User: The target is the iron-sulfur cluster assembly protein CyaY from Betaproteobacteria.

Target sequence: MNPNNSAVETIDDKQFYQLGSNLLHSIEVALESADDELDLDLDVERQGGNVINIRFRDKSVIVVNTQPPLHEIWVAAKSGGYHYRWAGTLAQPLWLDTKTGKELLSDLSEFASTQAGQPIKIELMK

Starting minibinder: MSEEEILELLEKIFDELMKLYADTAQNTNNEELLDKLISMMKIIMDLYDDVSEIVARKRRREQ

A model of the two together, with the target as the first chain:
């Protein structure tokens, strides 16, 4: 019998907060850099350690927030609401959509590109 | 109602707020309305964090 090796690695709360903080910081930096390069007229706002709010020229918003008890990241975009679960390792962070299995930063790049009207790529900071 | 049950309800409320935000943003440019929905999501997250801390403190006190 092949065991299901896709089981999510359990991280503790402290690890989740650190991984989530790094994720939100990476998103912030990537969007501020894109705004500087492309003159997108973005308004990027952090709210505490758990929320980043991104406002686009067309007045739409993307909200990214952490859900610590679930160890999940949730995204509200113009296209809908999305839930991402931890599926990585500490060496290679990975957040996958609970319904589609798509990677969070790839999806977020698509949402941001659509709402900005031009390509934006969001990657983890090194 | 337990704190864990409260957390489940808050998760459901937040999920519905995300859906409401998306639908509203697709159908209106009313900035005030959209900002209120964003504020509600932020408030729910704050409450969620507070209840989560209550659970964590109880667990530590009970050993």

Expert: Every binding outcome here is predicted from a modeled interface, so structures and results alike are computed, not measured.

User: What does p.Asp15Gln do to the binder?

Expert: It is expected to reduce affinity. Binder Asp15, on helix 1, hydrogen-bonds to target His83. Glutamine is longer and uncharged, which may spoil that pairing, though the mutant has no reliable bound model. The starting design remains the incumbent.

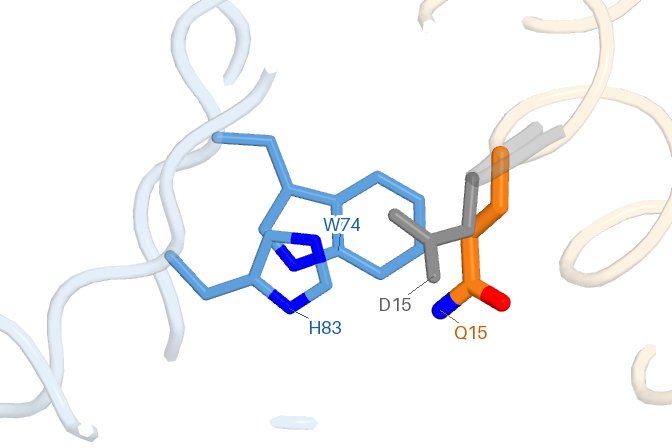
Binder p.Asp15Gln near target Trp74 and His83, with the old side chain gray, the new one orange and target residues blue. Throughout, dashed lines are the polar contacts of just the one model drawn; only those that persist from model to model count as bonds in the text.

User: What about p.Glu11Ile/p.Met18Trp/p.Asp49Gln?

Expert: Computed binding goes down. In the incumbent, Glu11 rests against target Leu70 and Trp74, Met18 against target Trp74, Ala76 and Gly81, and Asp49 hydrogen-bonds to target Asn50. Tryptophan may be too bulky for the methionine's place, but the new contacts are uncertain and no mutation can be blamed alone.

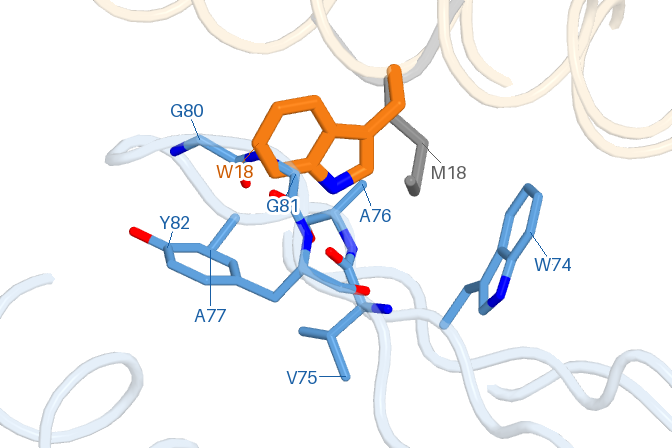
Binder p.Met18Trp, overlaid on the incumbent's pose, near target Trp74, Ala76 and Gly81.

User: How does p.Tyr21Ile fare?

Expert: It underperforms in silico. Binder Tyr21 lies against target Val61 and hydrogen-bonds to its backbone. The mutant cannot be placed with confidence, but isoleucine is shorter and has no hydroxyl, so it presumably gives up that bond.

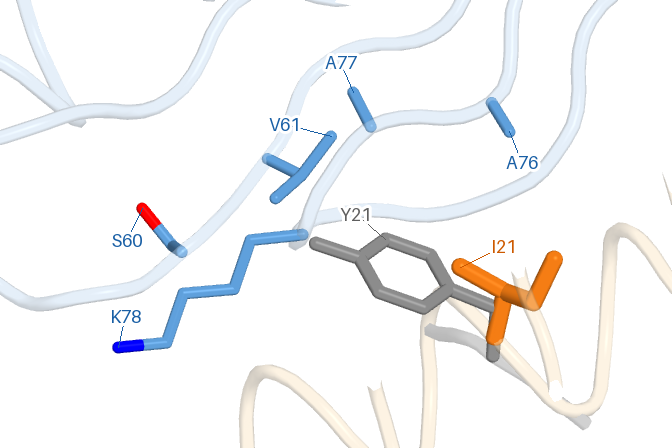
Binder p.Tyr21Ile, overlaid on the incumbent's pose, near target Ser60 and Val61.

User: And p.Asp15Asn/p.Ala22Ile/p.Asp49Ala?

Expert: This mutant is predicted to be damaging. The binder's two aspartates bond to target His83 and Asn50, while its Ala22 sits against target Gly80. Asparagine removes a charge, alanine a bonding group, and isoleucine may crowd a close approach to the target backbone. Without a dependable model, any of these could be responsible.

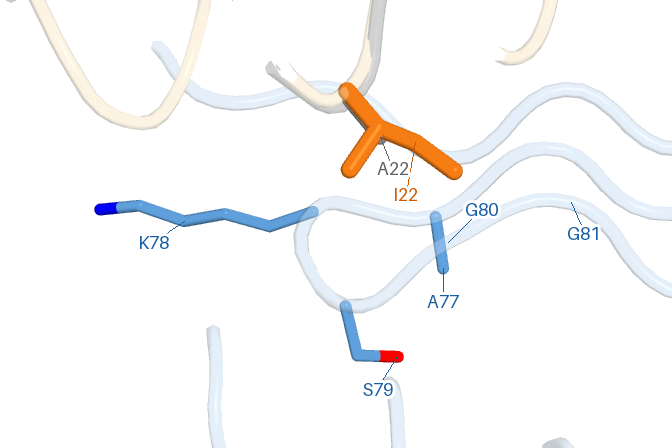
Binder p.Ala22Ile, overlaid on the incumbent's pose, near target Ser79, Gly80 and Gly81.

User: What happens with p.Asp15Thr/p.Glu31Asp/p.Ser52Phe?

Expert: Computed binding drops. Binder Glu31, on helix 2, forms a salt bridge with target Lys59, and binder Ser52 only grazes target Pro69. Shorter side chains at 15 and 31 might miss their partners, and phenylalanine adds considerable bulk, but how this mutant would sit is unresolved.

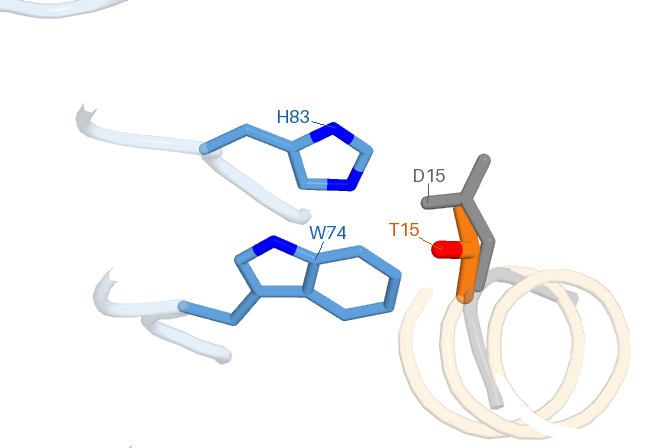
Binder p.Asp15Thr, overlaid on the incumbent's pose, near target Trp74 and His83.

User: What is the prediction for p.Glu11Asp?

Expert: It is expected to reduce affinity. The charge is unchanged, which suggests that binder Glu11 needs its extra methylene to reach target Leu70 and Trp74. No trustworthy structure is available to confirm this.

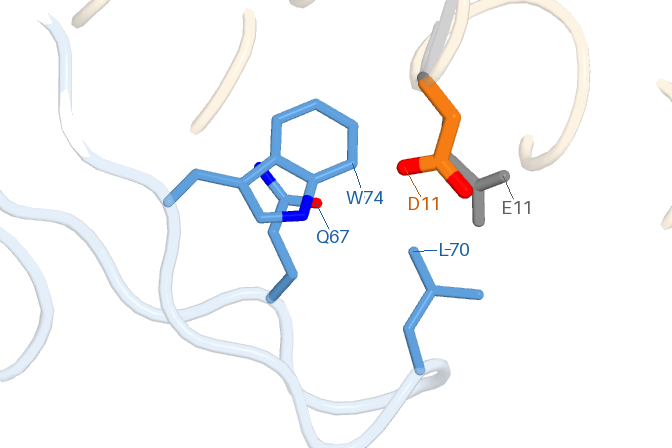
Binder p.Glu11Asp, overlaid on the incumbent's pose, near target Gln67, Leu70 and Trp74.

User: How about p.Leu7His/p.Met18Glu/p.Asp35Thr?

Expert: The combination underperforms in silico. Binder Leu7 has no consistent target contact, but Met18 covers the largely nonpolar patch around target Trp74 and Ala76, and Asp35 pairs with target Arg55. Burying a carboxylate or losing the salt bridge could each be costly, although the mutant's placement is unclear.

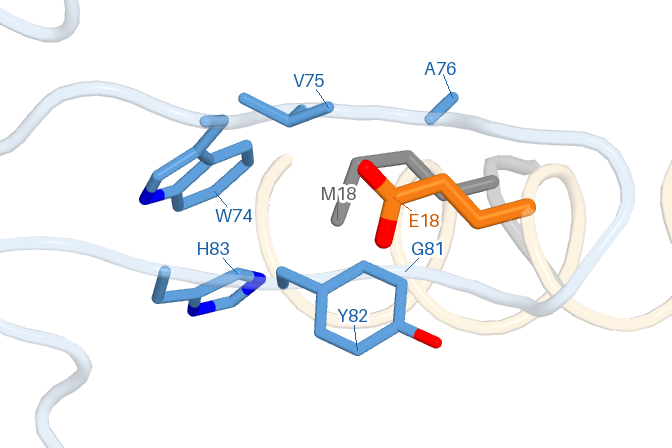
Binder p.Met18Glu near target Trp74, Ala76 and Gly81.

User: What does p.Tyr21Arg do?

Expert: Computed binding goes down, and no convincing bound arrangement emerges. Arginine can donate hydrogen bonds, but it is flexible and charged. Taken with the isoleucine mutant, this suggests that target Val61 suits a rigid ring carrying a hydroxyl.

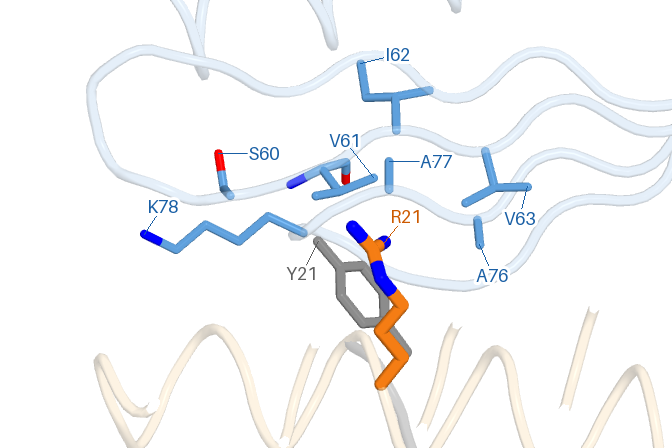
Binder p.Tyr21Arg, overlaid on the incumbent's pose, near target Val61, Val63 and Lys78.

User: And p.Glu31Val?

Expert: It is predicted to be damaging. Valine cannot keep the salt bridge from binder Glu31 to target Lys59, and its branched side chain is less suited to a helix. Either could matter; the modeled complex is too uncertain to tell.

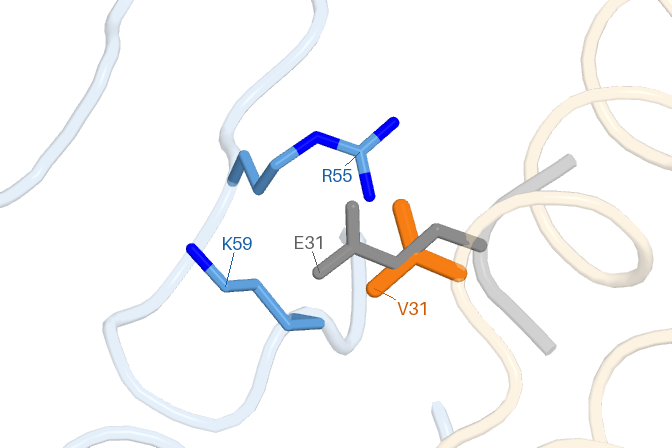
Binder p.Glu31Val near target Arg55 and Lys59.

User: How does p.Ala22Gln compare?

Expert: It underperforms the incumbent in silico. Binder Ala22 meets target Gly80, which has no side chain and lets the helix come close. Neither the glutamine nor the earlier isoleucine mutant settles into a credible position, consistent with little room here.

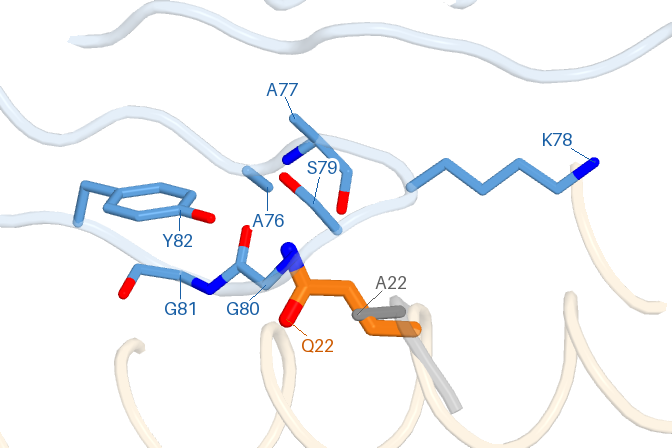
Binder p.Ala22Gln, overlaid on the incumbent's pose, near target Lys78, Ser79 and Gly80.

User: What about p.Glu11Leu/p.Gln26Arg/p.Met45His?

Expert: It is predicted to be tolerated, with computed binding about level, so the starting design stays. Binder Leu11 keeps the contacts with target Leu70 and Trp74 and adds Gln67. Arg26, like the glutamine, touches target Lys78 and bonds to its backbone, and it also bonds to the Ser79 backbone. Where Met45 leaned on target Asn65, His45 hydrogen-bonds to it and touches target Asn50 and Val51. The added contacts bring no net gain, so opposing effects may be cancelling.

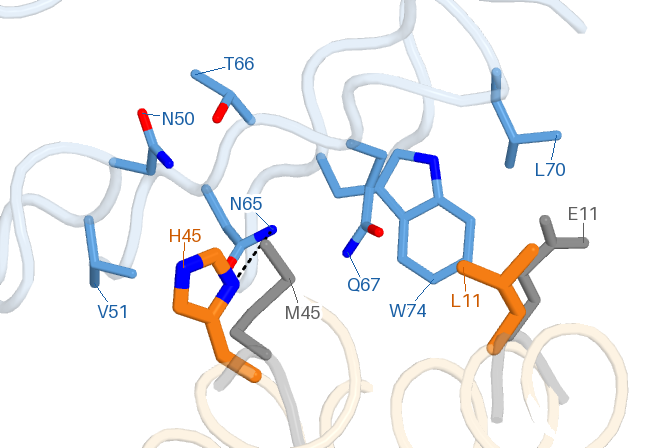
Binder p.Met45His and p.Glu11Leu near target Val51, Asn65, Leu70 and Trp74.

User: What does p.Met45His do alone?

Expert: Computed binding goes up sharply, and this mutant becomes the incumbent. Binder His45 retains methionine's packing against target Asn65, adds Val51, and hydrogen-bonds to both Asn65 and the Thr66 backbone. A compact ring with polar nitrogens seems to suit this partly polar strand surface better than a thioether. Elsewhere, binder Leu7 now meets target Pro69, and binder Tyr48 gains packing and a hydrogen bond with target Gln67.

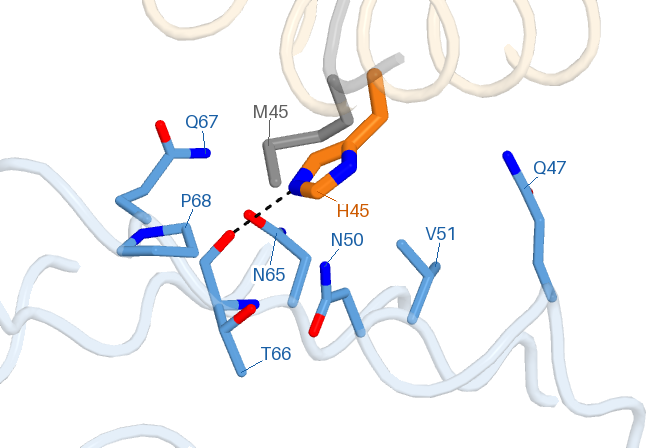
Binder p.Met45His near target Val51, Asn65 and Thr66.

User: And p.Glu11Leu on that background?

Expert: It is expected to reduce affinity greatly, so Glu11 stays. In this incumbent, Glu11 touches only target Leu70, whereas leucine also reaches Gln67 and Trp74, and binder Ala25 picks up target Lys78. However, binder Leu7 loses target Pro69, and His45 loses both its bond and its packing with target Asn65. Leucine may shift how the helices sit, which could also have masked the benefit of His45 in the earlier triple mutant.

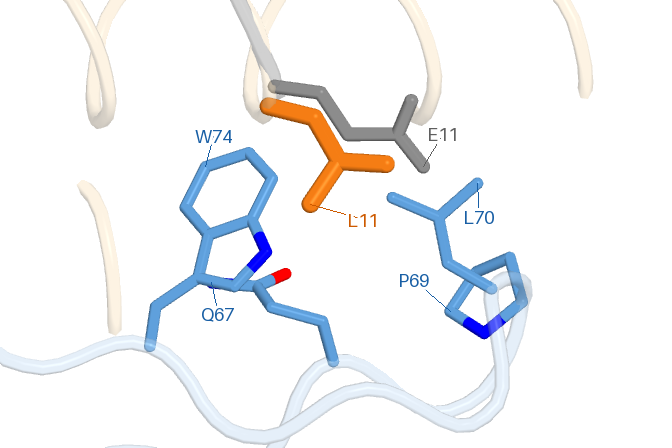
Binder p.Glu11Leu near target Gln67, Pro69, Leu70 and Trp74.

User: How does p.Asp15Glu/p.Met18Arg/p.Ser52Asp fare?

Expert: It is predicted to be severely damaging and is not kept. The incumbent's Asp15 touches target Trp74 and bonds to His83, its Met18 covers target Trp74, Ala76 and Gly81, and its Ser52 rests on target Pro69. The mutations lengthen the first and put charges against two nonpolar surfaces. That is a plausible cause, but there is no reliable geometry, and the effects cannot be separated.

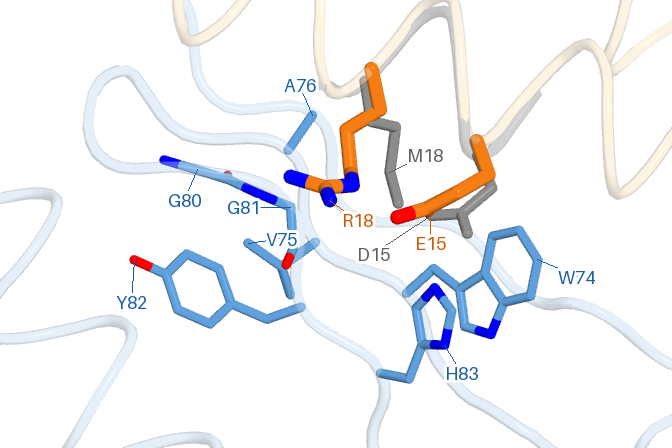
Binder p.Met18Arg and p.Asp15Glu, overlaid on the incumbent's pose, near target Trp74, Ala76 and His83.

User: What happens with p.Asp49Met?

Expert: It outperforms the incumbent in silico and is carried forward with His45. Binder Asp49 touches and hydrogen-bonds to target Asn50; methionine gives up the bond, keeps the packing and extends to target Pro68. Covering the proline's nonpolar ring apparently outweighs the losses, which include hydrogen bonds from the binder's Lys42 backbone to target Gln47 and from His45 to target Asn65. That last bond therefore seems dispensable.

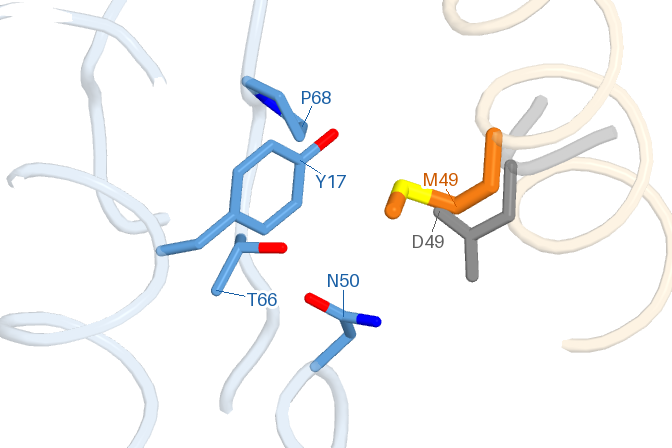
Binder p.Asp49Met near target Asn50 and Pro68.

User: What about p.Phe14His/p.Gln26Arg/p.Ser52Thr?

Expert: The set is expected to enhance affinity, and all three mutations join the incumbent. Binder His14 keeps phenylalanine's packing against target Asn65 and Trp74 while adding hydrogen bonds to Asn65 and Gln67. Arg26 retains the bond to the target's Lys78 backbone, lies along that residue and adds a bond to the Ser79 backbone. Thr52 touches target Pro69, as serine does. Binder Glu11 regains target Trp74, while Tyr48 loses its bond to target Gln67. The new polar contacts may explain the gain, but no single mutation can take the credit.

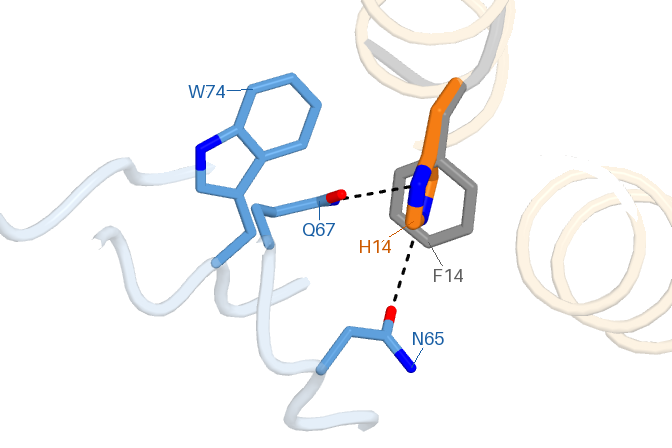
Binder p.Phe14His near target Asn65, Gln67 and Trp74.

User: Which design is best overall?

Expert: The one carrying p.Phe14His/p.Gln26Arg/p.Met45His/p.Asp49Met/p.Ser52Thr, which far outperforms the start in silico and has a confidently modeled interface.

Its sequence: MSEEEILELLEKIHDELMKLYADTARNTNNEELLDKLISMMKIIHDLYMDVTEIVARKRRREQ

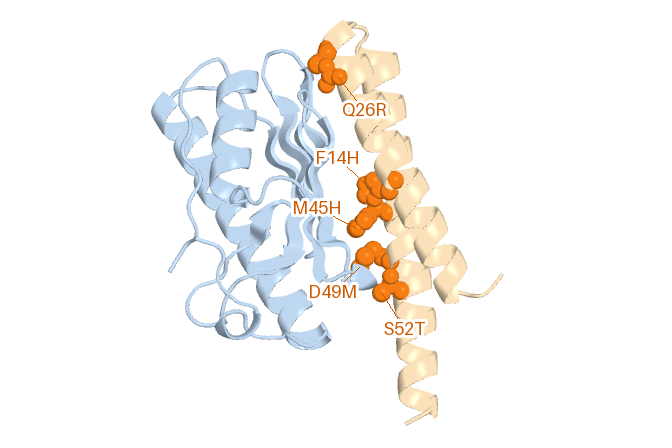
The final complex, with the target pale blue, the binder pale orange and side chains that differ from the start as orange spheres.

User: What does this target want from a binder?

Expert: The predictions favor side chains that both pack and hydrogen-bond around target Asn65: most clearly histidine at binder position 45, and possibly histidine at 14. They favor methionine at 49, reaching target Pro68. Binder Arg26 and Thr52 fit too, though like His14 they are supported only as a group.

They also favor keeping binder Glu11 against target Leu70 and Trp74, Asp15 paired with target His83, Tyr21 bonded to the target's Val61 backbone, a small Ala22 against target Gly80, and an acidic Glu31 by target Lys59. Nonpolar Met18 over target Trp74 and Ala76, and Asp35 opposite target Arg55, look worth keeping, on evidence from combined mutants only.

The predictions disfavor bulk at binder position 22, aspartate or leucine at 11, and probably charge at 18. Extra contact at one position can accompany weaker computed binding when contacts elsewhere are lost.